Shaping an antibody against a Weeksellaceae peptidase

An arginine in a loop, followed directly by two prolines, is the landmark of this site on a peptidase from Weeksellaceae. The sequence may represent just one domain of the protein.

Target: MSTHLYIATAKKQYGKLAKGMFVEITIRNASRPPTQKEVLEAINEKYGDKTAVNGLSLSNFDIAKQ

Starting antibody Fv: VH: EVKLLESGGGLVQPGGSLKLSCAASGFTFSNYWMNWVRQAPGKGLEWIGEISPNKSLINYTPSLKDKFIISRDNAKNTLYLQMIKVRSEDTALYYCVRTDNDDHSFVSWGQGTLVTVSA VL: QAVVTQESALTTSPGETVTLTCRSSTGAVTEQNLANWVQEKPDHLFTGLIGGTINRVPGVPARFSGSLIGDKAALTITGAQTEDEAIYFCALAIDDPYVFGGGTKLTVL

Co-folded model of the target and the binder:
């Protein structure tokens, strides 16, 4: 079984999302980067509902593989 | 309307180098993951690699990692594929492909540019 | 290393329902593998159909649907039409971000 860890870090403020807010996203049994849905859901789980709102693009995040 | 136009293909000798370009229009290029895919004559598709919107992450098919360099120029709305020490098996149509960020669907395809590796 | 396997050819008739499958050598296909379906028509005309296993690309006819069936990703064409005669590729995110299958040639007679 393969496990891949990514960190998505916000590049700038956007509503409740502050620059530097980050999430760890684990992708299991696939060697792909996270989708936009996965990043936004992880942000809202960590920092509270509606922190990442509709219209927030992955281009607003630096995504790094660990 | 989304358009992807590949260029830079042509005849190249084994061991040579070639840099392919893909001009993008009709969408905000800097917001999207971009991909290269190839199809050798009479064969199926082979995913080459992808590059993130801000270039922070570039992934390749492992067996192709040392053969290609993917880059992008967001100011010029252009995706690039640098081919290194080409061999005859690199003869193929090379396609520029945009993926949707939400579900990674291969939503937009260019017409391809033909690379022919021949002595 | 990872191999994605599709039926090499299938034959159907206009109005029939046909299902194409996509299998991974590494294990069961799940929603994590983000199954993609792409149609190839002559001459090398590629159209994205499905991504994220179930999400129809805008503009793709409703007769195309994606699903998981058992351990495989599936593309179902409900009410096949003669213009659906094409080669269908699936792609799965497994050991690489994407591995394409060999393609299924669908004939509509």
């Amino acid at each position: 079984m393969s496990t891949h860890l990514y960190i998505a870090t916000a590049k700038k403020q956007y509503g409740k999302l502050a620059k530097g807010m980050f999430v760890e996203i684990t992708i299991r049994n696939a060697s792909r980067p996270p989708t936009q849905k996965e990043v936004l859901e992880a942000i809202n789980e960590k920092y509270g509902d509606k922190t990442a709102v509709n219209g927030l693009s992955l281009s607003n995040f630096d995504i790094a593989k660990q | 309307e989304v358009k992807l136009l590949e260029s830079g293909g042509g005849l190249v000798q084994p061991g040579g180098s070639l840099k392919l370009s893909c001009a993008a229009s009709g969408f905000t290029f800097s917001n999207y993951w971009m991909n290269w895919v190839r199809q050798a004559p009479g064969k199926g598709l082979e995913w080459i690699g992808e590059i993130s919107p801000n270039k922070s992450l570039i992934n390749y098919t492992p067996s192709l990692k040392d053969k290609f360099i993917i880059s992008r120029d967001n100011a010029k709305n252009t995706l690039y594929l640098q081919m290194i020490k080409v061999r005859s098996e690199d003869t193929a149509l090379y396609y520029c492909v945009r993926t949707d960020n939400d579900d990674h669907s291969f939503v937009s395809w260019g017409q391809g540019t033909l690379v022919t590796v021949s002595a | 290393q990872a191999v994605v396997t599709q039926e090499s050819a299938l034959t159907t008739s206009p109005g029939e329902t046909v299902t194409l499958t996509c299998r991974s050598s590494t294990g069961a296909v799940t929603e994590q593998n983000l199954a993609n379906w792409v149609q190839e028509k002559p001459d090398h005309l590629f159209t994205g159909l499905i991504g994220g296993t179930i999400n129809r690309v805008p503009g793709v006819p409703a007769r195309f649907s994606g699903s998981l069936i058992g351990d495989k990703a599936a593309l179902t064409i409900t009410g096949a039409q003669t213009e659906d005669e094409a080669i269908y590729f699936c792609a799965l995110a497994i050991d690489d971000p994407y591995v394409f299958g060999g393609g299924t040639k669908l004939t509509v007679l």

All structures and outcomes here are computed, and none has been confirmed by experiment. Numbering runs sequentially along each chain rather than by an antibody scheme. Antibody residues are marked heavy or light; the others belong to the target. Each step mutates the incumbent, the best design so far, and is compared with it.

1. Q: Heavy W33 rests against P33, and light D95 hydrogen-bonds to S31 through its backbone. What do heavy W33D and light D95E do? A: Predicted affinity is far lower. The variant cannot be placed reliably, so its contacts are unknown. A small, charged aspartate probably makes a poor substitute for an aromatic face against proline.

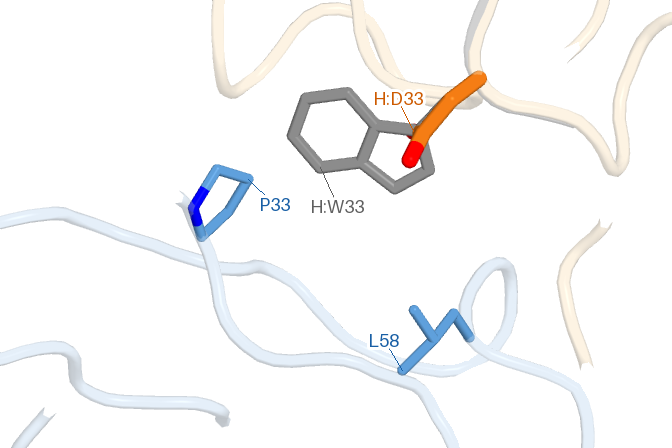
Heavy W33D overlaid on the incumbent's pose near P33 and L58, with the old side chain gray, the new one orange and target residues blue. These views use one predicted model apiece and draw its polar contacts as dashes; the description keeps to bonds found in a majority of the models.

2. Q: Heavy N54 hydrogen-bonds to D62, while heavy H104 lies against P33 and T35. How do heavy N54E and H104V fare? A: The variant is expected to be a much weaker binder, with no dependable pose. Glutamate may repel D62, and valine may be too short to replace the histidine ring.

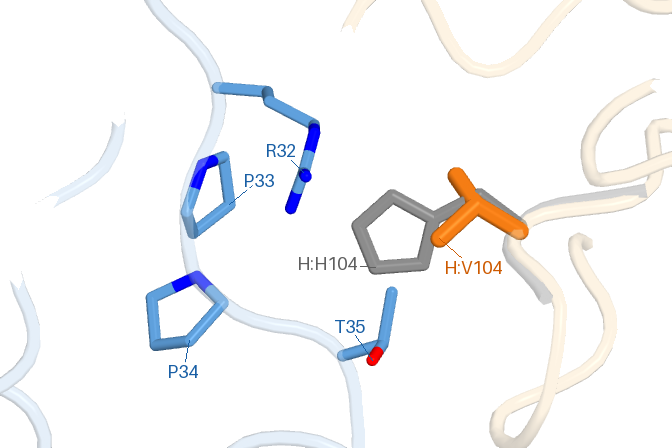
Heavy H104V overlaid on the incumbent's pose, beside R32, P33, P34 and T35.

3. Q: Light I94 bonds backbone to backbone with S31, and light P97 grazes S31 and R32. What follows from light I94Q and P97G? A: Predicted affinity is higher, and this becomes the incumbent. The backbone bond survives. Heavy L57 gains contact with A64 and K65, and heavy D102 with Q36, while heavy E50 leaves P33. Glycine may let the light CDR3 loop settle differently, though neither mutation is tested alone.

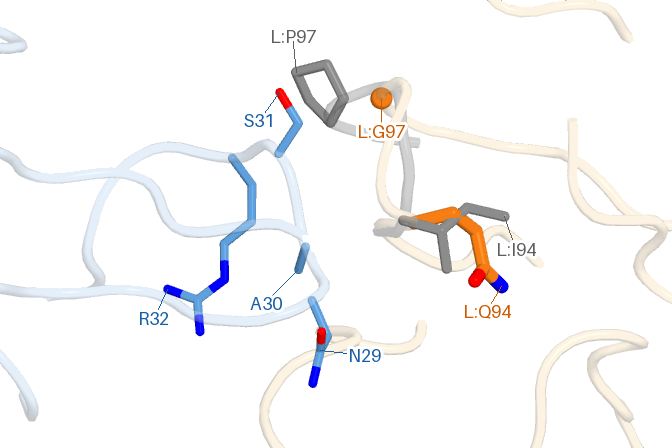
Light I94Q and P97G beside N29, A30, S31 and R32.

4. Q: Light Q32 hydrogen-bonds to R32, and light D95 now bonds to S2 and touches N29. What about light Q32K with D95S? A: A much weaker binder is expected, and its position is uncertain. Lysine would bring positive charge close to R32, while serine might not reach S2.

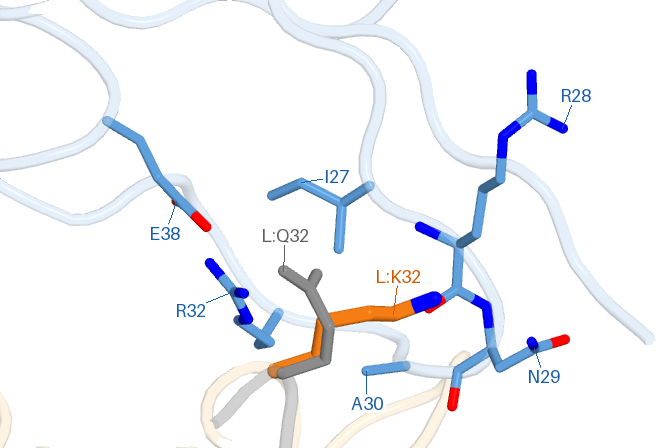
Light Q32K overlaid on the incumbent's pose, near I27, R32 and E38.

5. Q: Heavy N101 brushes P34 and L58, and light G97 brushes S31. What happens with heavy N101A and light G97T? A: Predicted affinity drops steeply, and no trustworthy pose emerges. Such faint contacts explain little, but the loop may need glycine's flexibility.

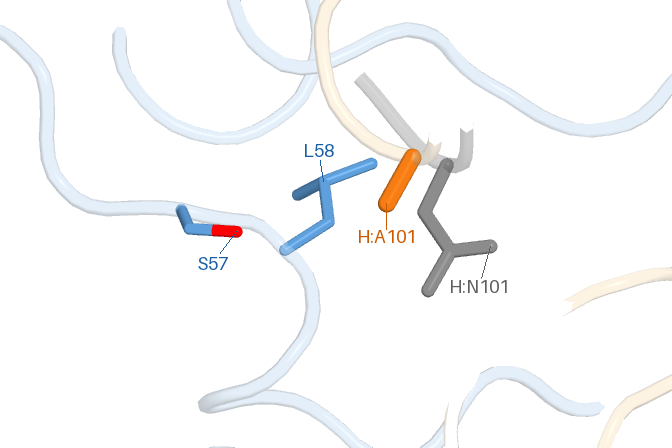
Heavy N101A overlaid on the incumbent's pose, beside S57 and L58.

6. Q: Light Q32 bonds to R32, and light Y98 leans on that same arginine. How do light Q32F and Y98F compare? A: This is expected to be a far weaker binder, without a reliable placement. Both mutations remove polar groups, and losing the glutamine's side-chain bond is one plausible cost.

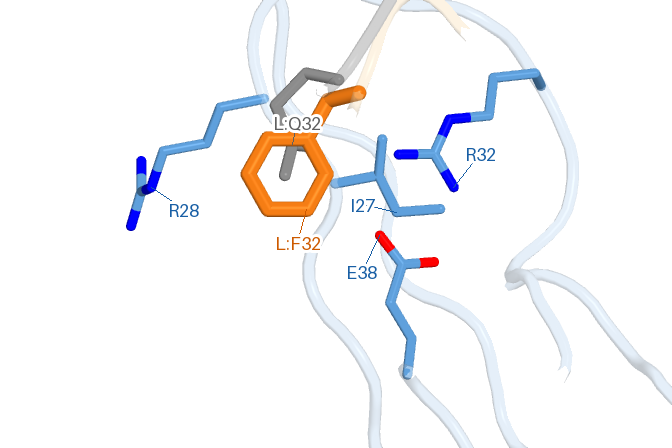
Light Q32F overlaid on the incumbent's pose, near I27, R28, R32 and E38.

7. Q: Heavy L57 covers A64 and K65, and heavy N101 skims P34 and L58. What comes of heavy L57F and N101T? A: Predicted affinity is much lower, despite new hydrogen bonds to S31 and M1 elsewhere. Phenylalanine keeps K65 but loses A64, and threonine only skims L58 and S59. The rigid ring may fit this strand less well than leucine.

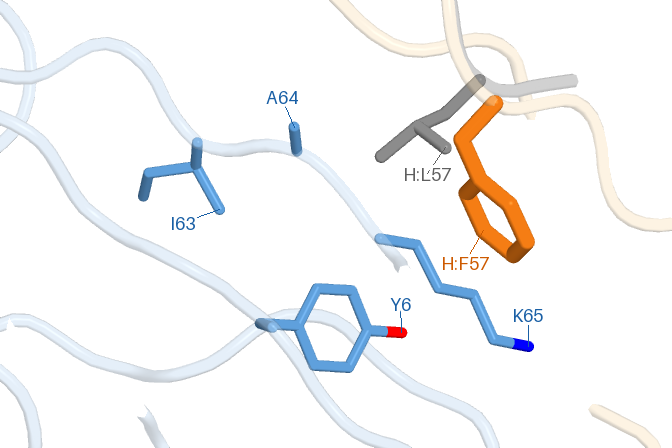
Heavy L57F beside Y6, I63, A64 and K65.

8. Q: Heavy N31 has no stable contact, while heavy D102 touches Q36 and bonds to the backbones of Q36 and L58. What do heavy N31D and D102I bring? A: The variant is expected to be a much stronger binder and becomes the incumbent. Heavy D31 meets S59, and heavy I102 keeps only the backbone bond to Q36. Heavy H104 loses a bond to the P33 backbone. These contacts hardly explain the gain, though isoleucine may avoid the cost of partly burying a charge.

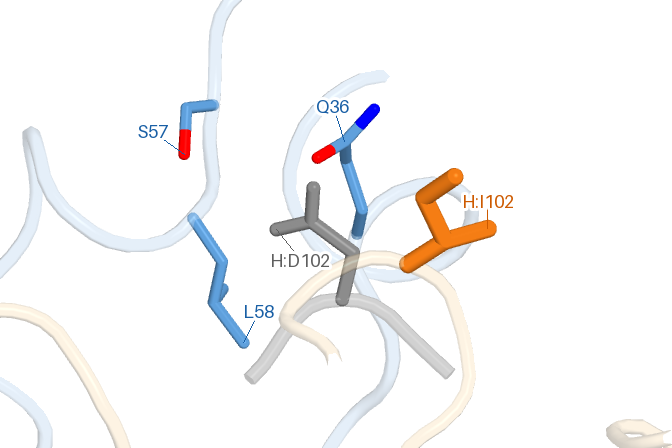
Heavy D102I beside Q36, S57 and L58.

9. Q: Heavy S52 makes no lasting contact, and light Q32 bonds to R32. What is the effect of heavy S52T and light Q32D? A: Predicted affinity falls sharply. Threonine still finds no partner. Aspartate forms a salt bridge with R32 but sits near the negative E38, and heavy L57 loses A64 and K65. Repulsion and lost packing may outweigh the bridge.

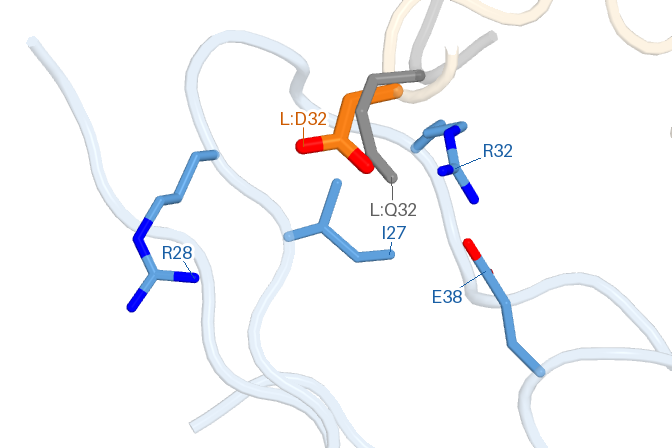
Light Q32D beside I27, R28, R32 and E38.

10. Q: Heavy S56 grazes I63, and heavy H104 touches P33 and bonds to the P34 backbone. Where do heavy S56T and H104V lead? A: They give a far lower predicted affinity and an unresolved pose. Valine cannot make histidine's side-chain hydrogen bond. Its appearance in step 2 as well casts suspicion on it without isolating it.

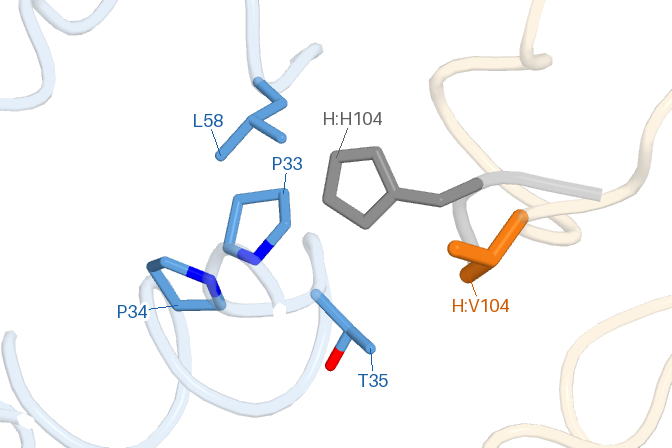
Heavy H104V overlaid on the incumbent's pose, near P33, P34, T35 and L58.

11. Q: Heavy I102 and light Q94 bond backbone to backbone with Q36 and S31, respectively. What if heavy I102D and light Q94I restore the original residues? A: The result is expected to be a much weaker binder. Both backbone bonds persist, and aspartate even adds contact with Q36. As in step 8, its charge may cost more than it earns, although the light mutation could contribute.

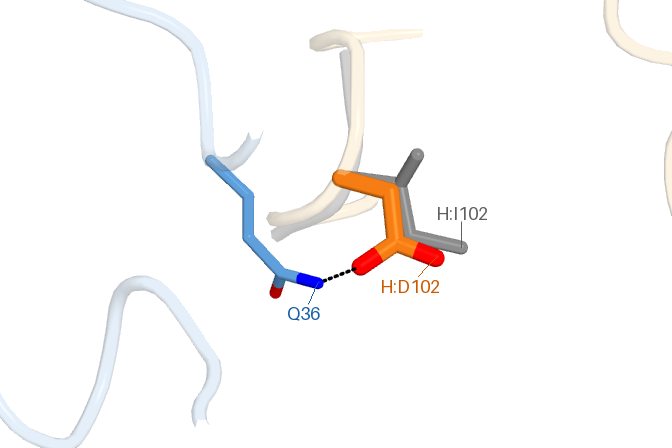
Heavy I102D beside Q36.

12. Q: Heavy N54 bonds to D62, and light G97 lies just within reach of S31. How do heavy N54K and light G97D perform? A: Predicted affinity is far lower, with no credible pose. Lysine could in principle pair with D62, but the target's K11 is also nearby. Replacing the glycine may hurt too.

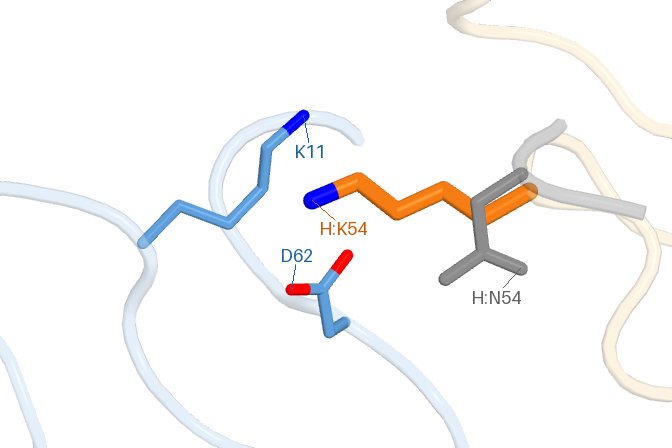
Heavy N54K overlaid on the incumbent's pose, near K11 and D62.

13. Q: Light Q32 bonds to R32, and light G97 grazes S31. What results from light Q32N and G97E? A: Expect a much weaker binder. Asparagine keeps the R32 bonds and adds I27 and the R28 backbone, while glutamate finds no stable partner. Heavy L57 loses A64 and K65, suggesting a shift that sacrifices packing across the site.

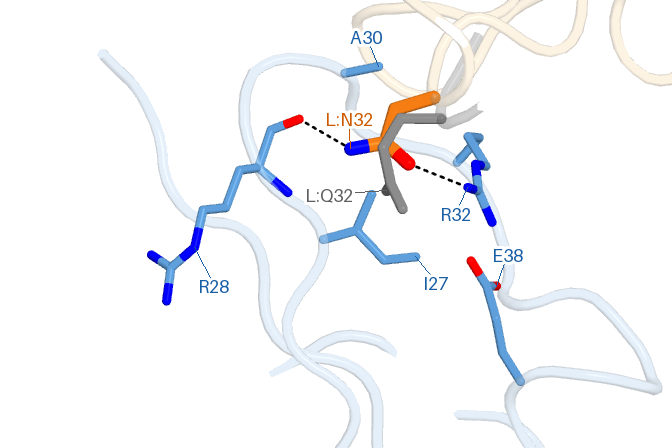
Light Q32N beside I27, R28, A30, R32 and E38.

14. Q: Heavy N54 bonds to D62, and light L34 nestles against R32 and T35. What do heavy N54D and light L34G do? A: Predicted affinity plunges, and the placement is unreliable. Aspartate would face another acid, and glycine probably leaves a gap where leucine sat.

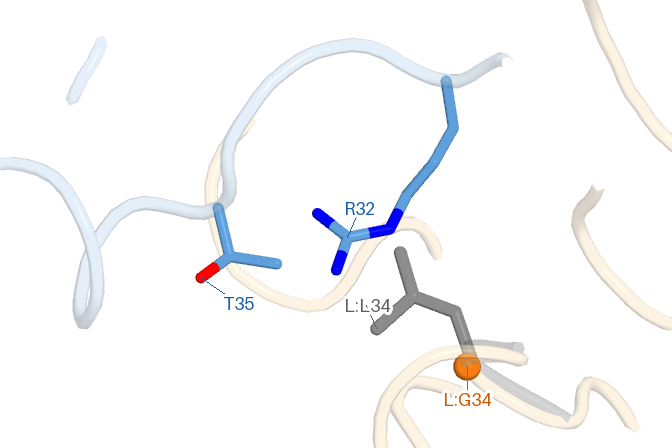
Light L34G overlaid on the incumbent's pose, beside R32 and T35.

15. Q: Light Q94 shares a backbone bond with S31, and light Y98 rests on R32. How do light Q94L and Y98R turn out? A: The variant is expected to be a stronger binder and takes over as incumbent. Leucine retains the backbone bond, while the new arginine only brushes R32. The contacts do not explain the gain or show which mutation supplies it.

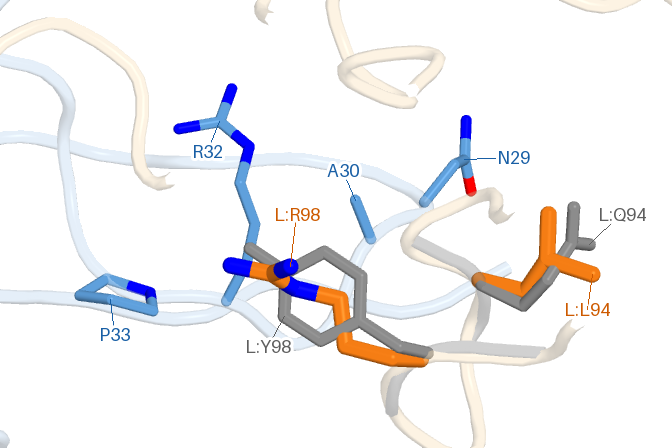
Light Q94L and Y98R beside N29, A30, R32 and P33.

16. Q: Heavy I102 bonds to the Q36 backbone, and light L34 touches R32 and T35. What follows from heavy I102R and light L34R? A: Predicted affinity is much lower. The backbone bond remains, but light R34 loses T35 and puts like charge beside R32, a likely penalty. Heavy N101 also loses L58.

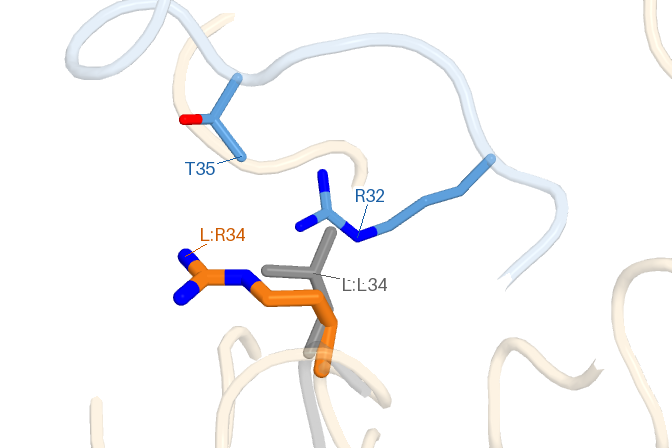
Light L34R beside R32 and T35.

17. Q: Heavy W33 spans P33 and I63, and light N33 bonds to the N29 backbone. What happens with heavy W33V and light N33S? A: A far weaker binder is expected. Neither new residue holds a contact, probably because both are too short. The bond from heavy I102 to Q36 goes as well, and light Q32 shifts toward T26, I27 and R28.

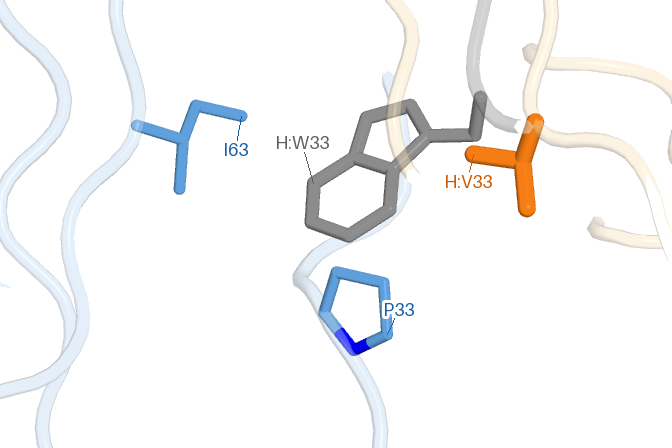
Heavy W33V beside P33 and I63.

18. Q: Heavy H104 touches P33 and bonds to the P34 backbone, while light D95 touches N29 and bonds to S2. How do heavy H104M and light D95T fare? A: Predicted affinity is lower. Methionine keeps P33 and threonine keeps N29, but the hydrogen bonds disappear, which may account for the decline.

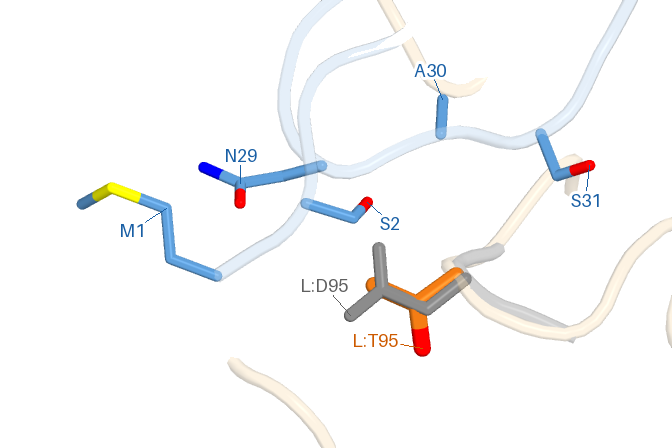
Light D95T beside M1, S2, N29, A30 and S31.

The best design comes from step 15 and carries heavy N31D and D102I with light I94L, P97G and Y98R. It is expected to be a much stronger binder than the start, and its interface is predicted with confidence.

Final Fv: VH: EVKLLESGGGLVQPGGSLKLSCAASGFTFSDYWMNWVRQAPGKGLEWIGEISPNKSLINYTPSLKDKFIISRDNAKNTLYLQMIKVRSEDTALYYCVRTDNIDHSFVSWGQGTLVTVSA VL: QAVVTQESALTTSPGETVTLTCRSSTGAVTEQNLANWVQEKPDHLFTGLIGGTINRVPGVPARFSGSLIGDKAALTITGAQTEDEAIYFCALALDDGRVFGGGTKLTVL

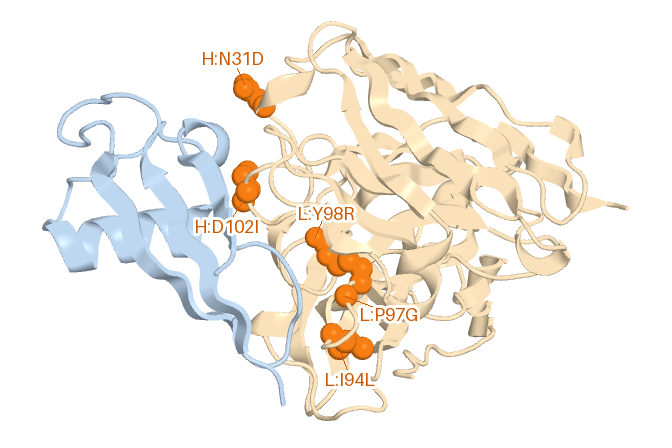
The final complex, with the target pale blue, the antibody pale orange and side chains that differ from the start as orange spheres.

What does this target want? Because mutations came in pairs, preferences at single positions are inferences. Around R32, the predictions favor neutral light Q32 for hydrogen bonding and light L34 for packing, with light N33 reaching the N29 backbone. At P33 they favor the rings of heavy W33 and H104, the latter also bonding to the P34 backbone. Along the strand from D62 to K65, they favor neutral, polar heavy N54 and aliphatic heavy L57.

Heavy 102 and light 94 bond through their backbones, and the best predictions have isoleucine and leucine there. They also keep flexible glycine at light 97 and aspartate at light 95 to reach S2. The predictions argue against charge at light 32, light 34 or heavy 54, against shrinking heavy W33 or H104, and against chasing extra contacts at the expense of existing packing.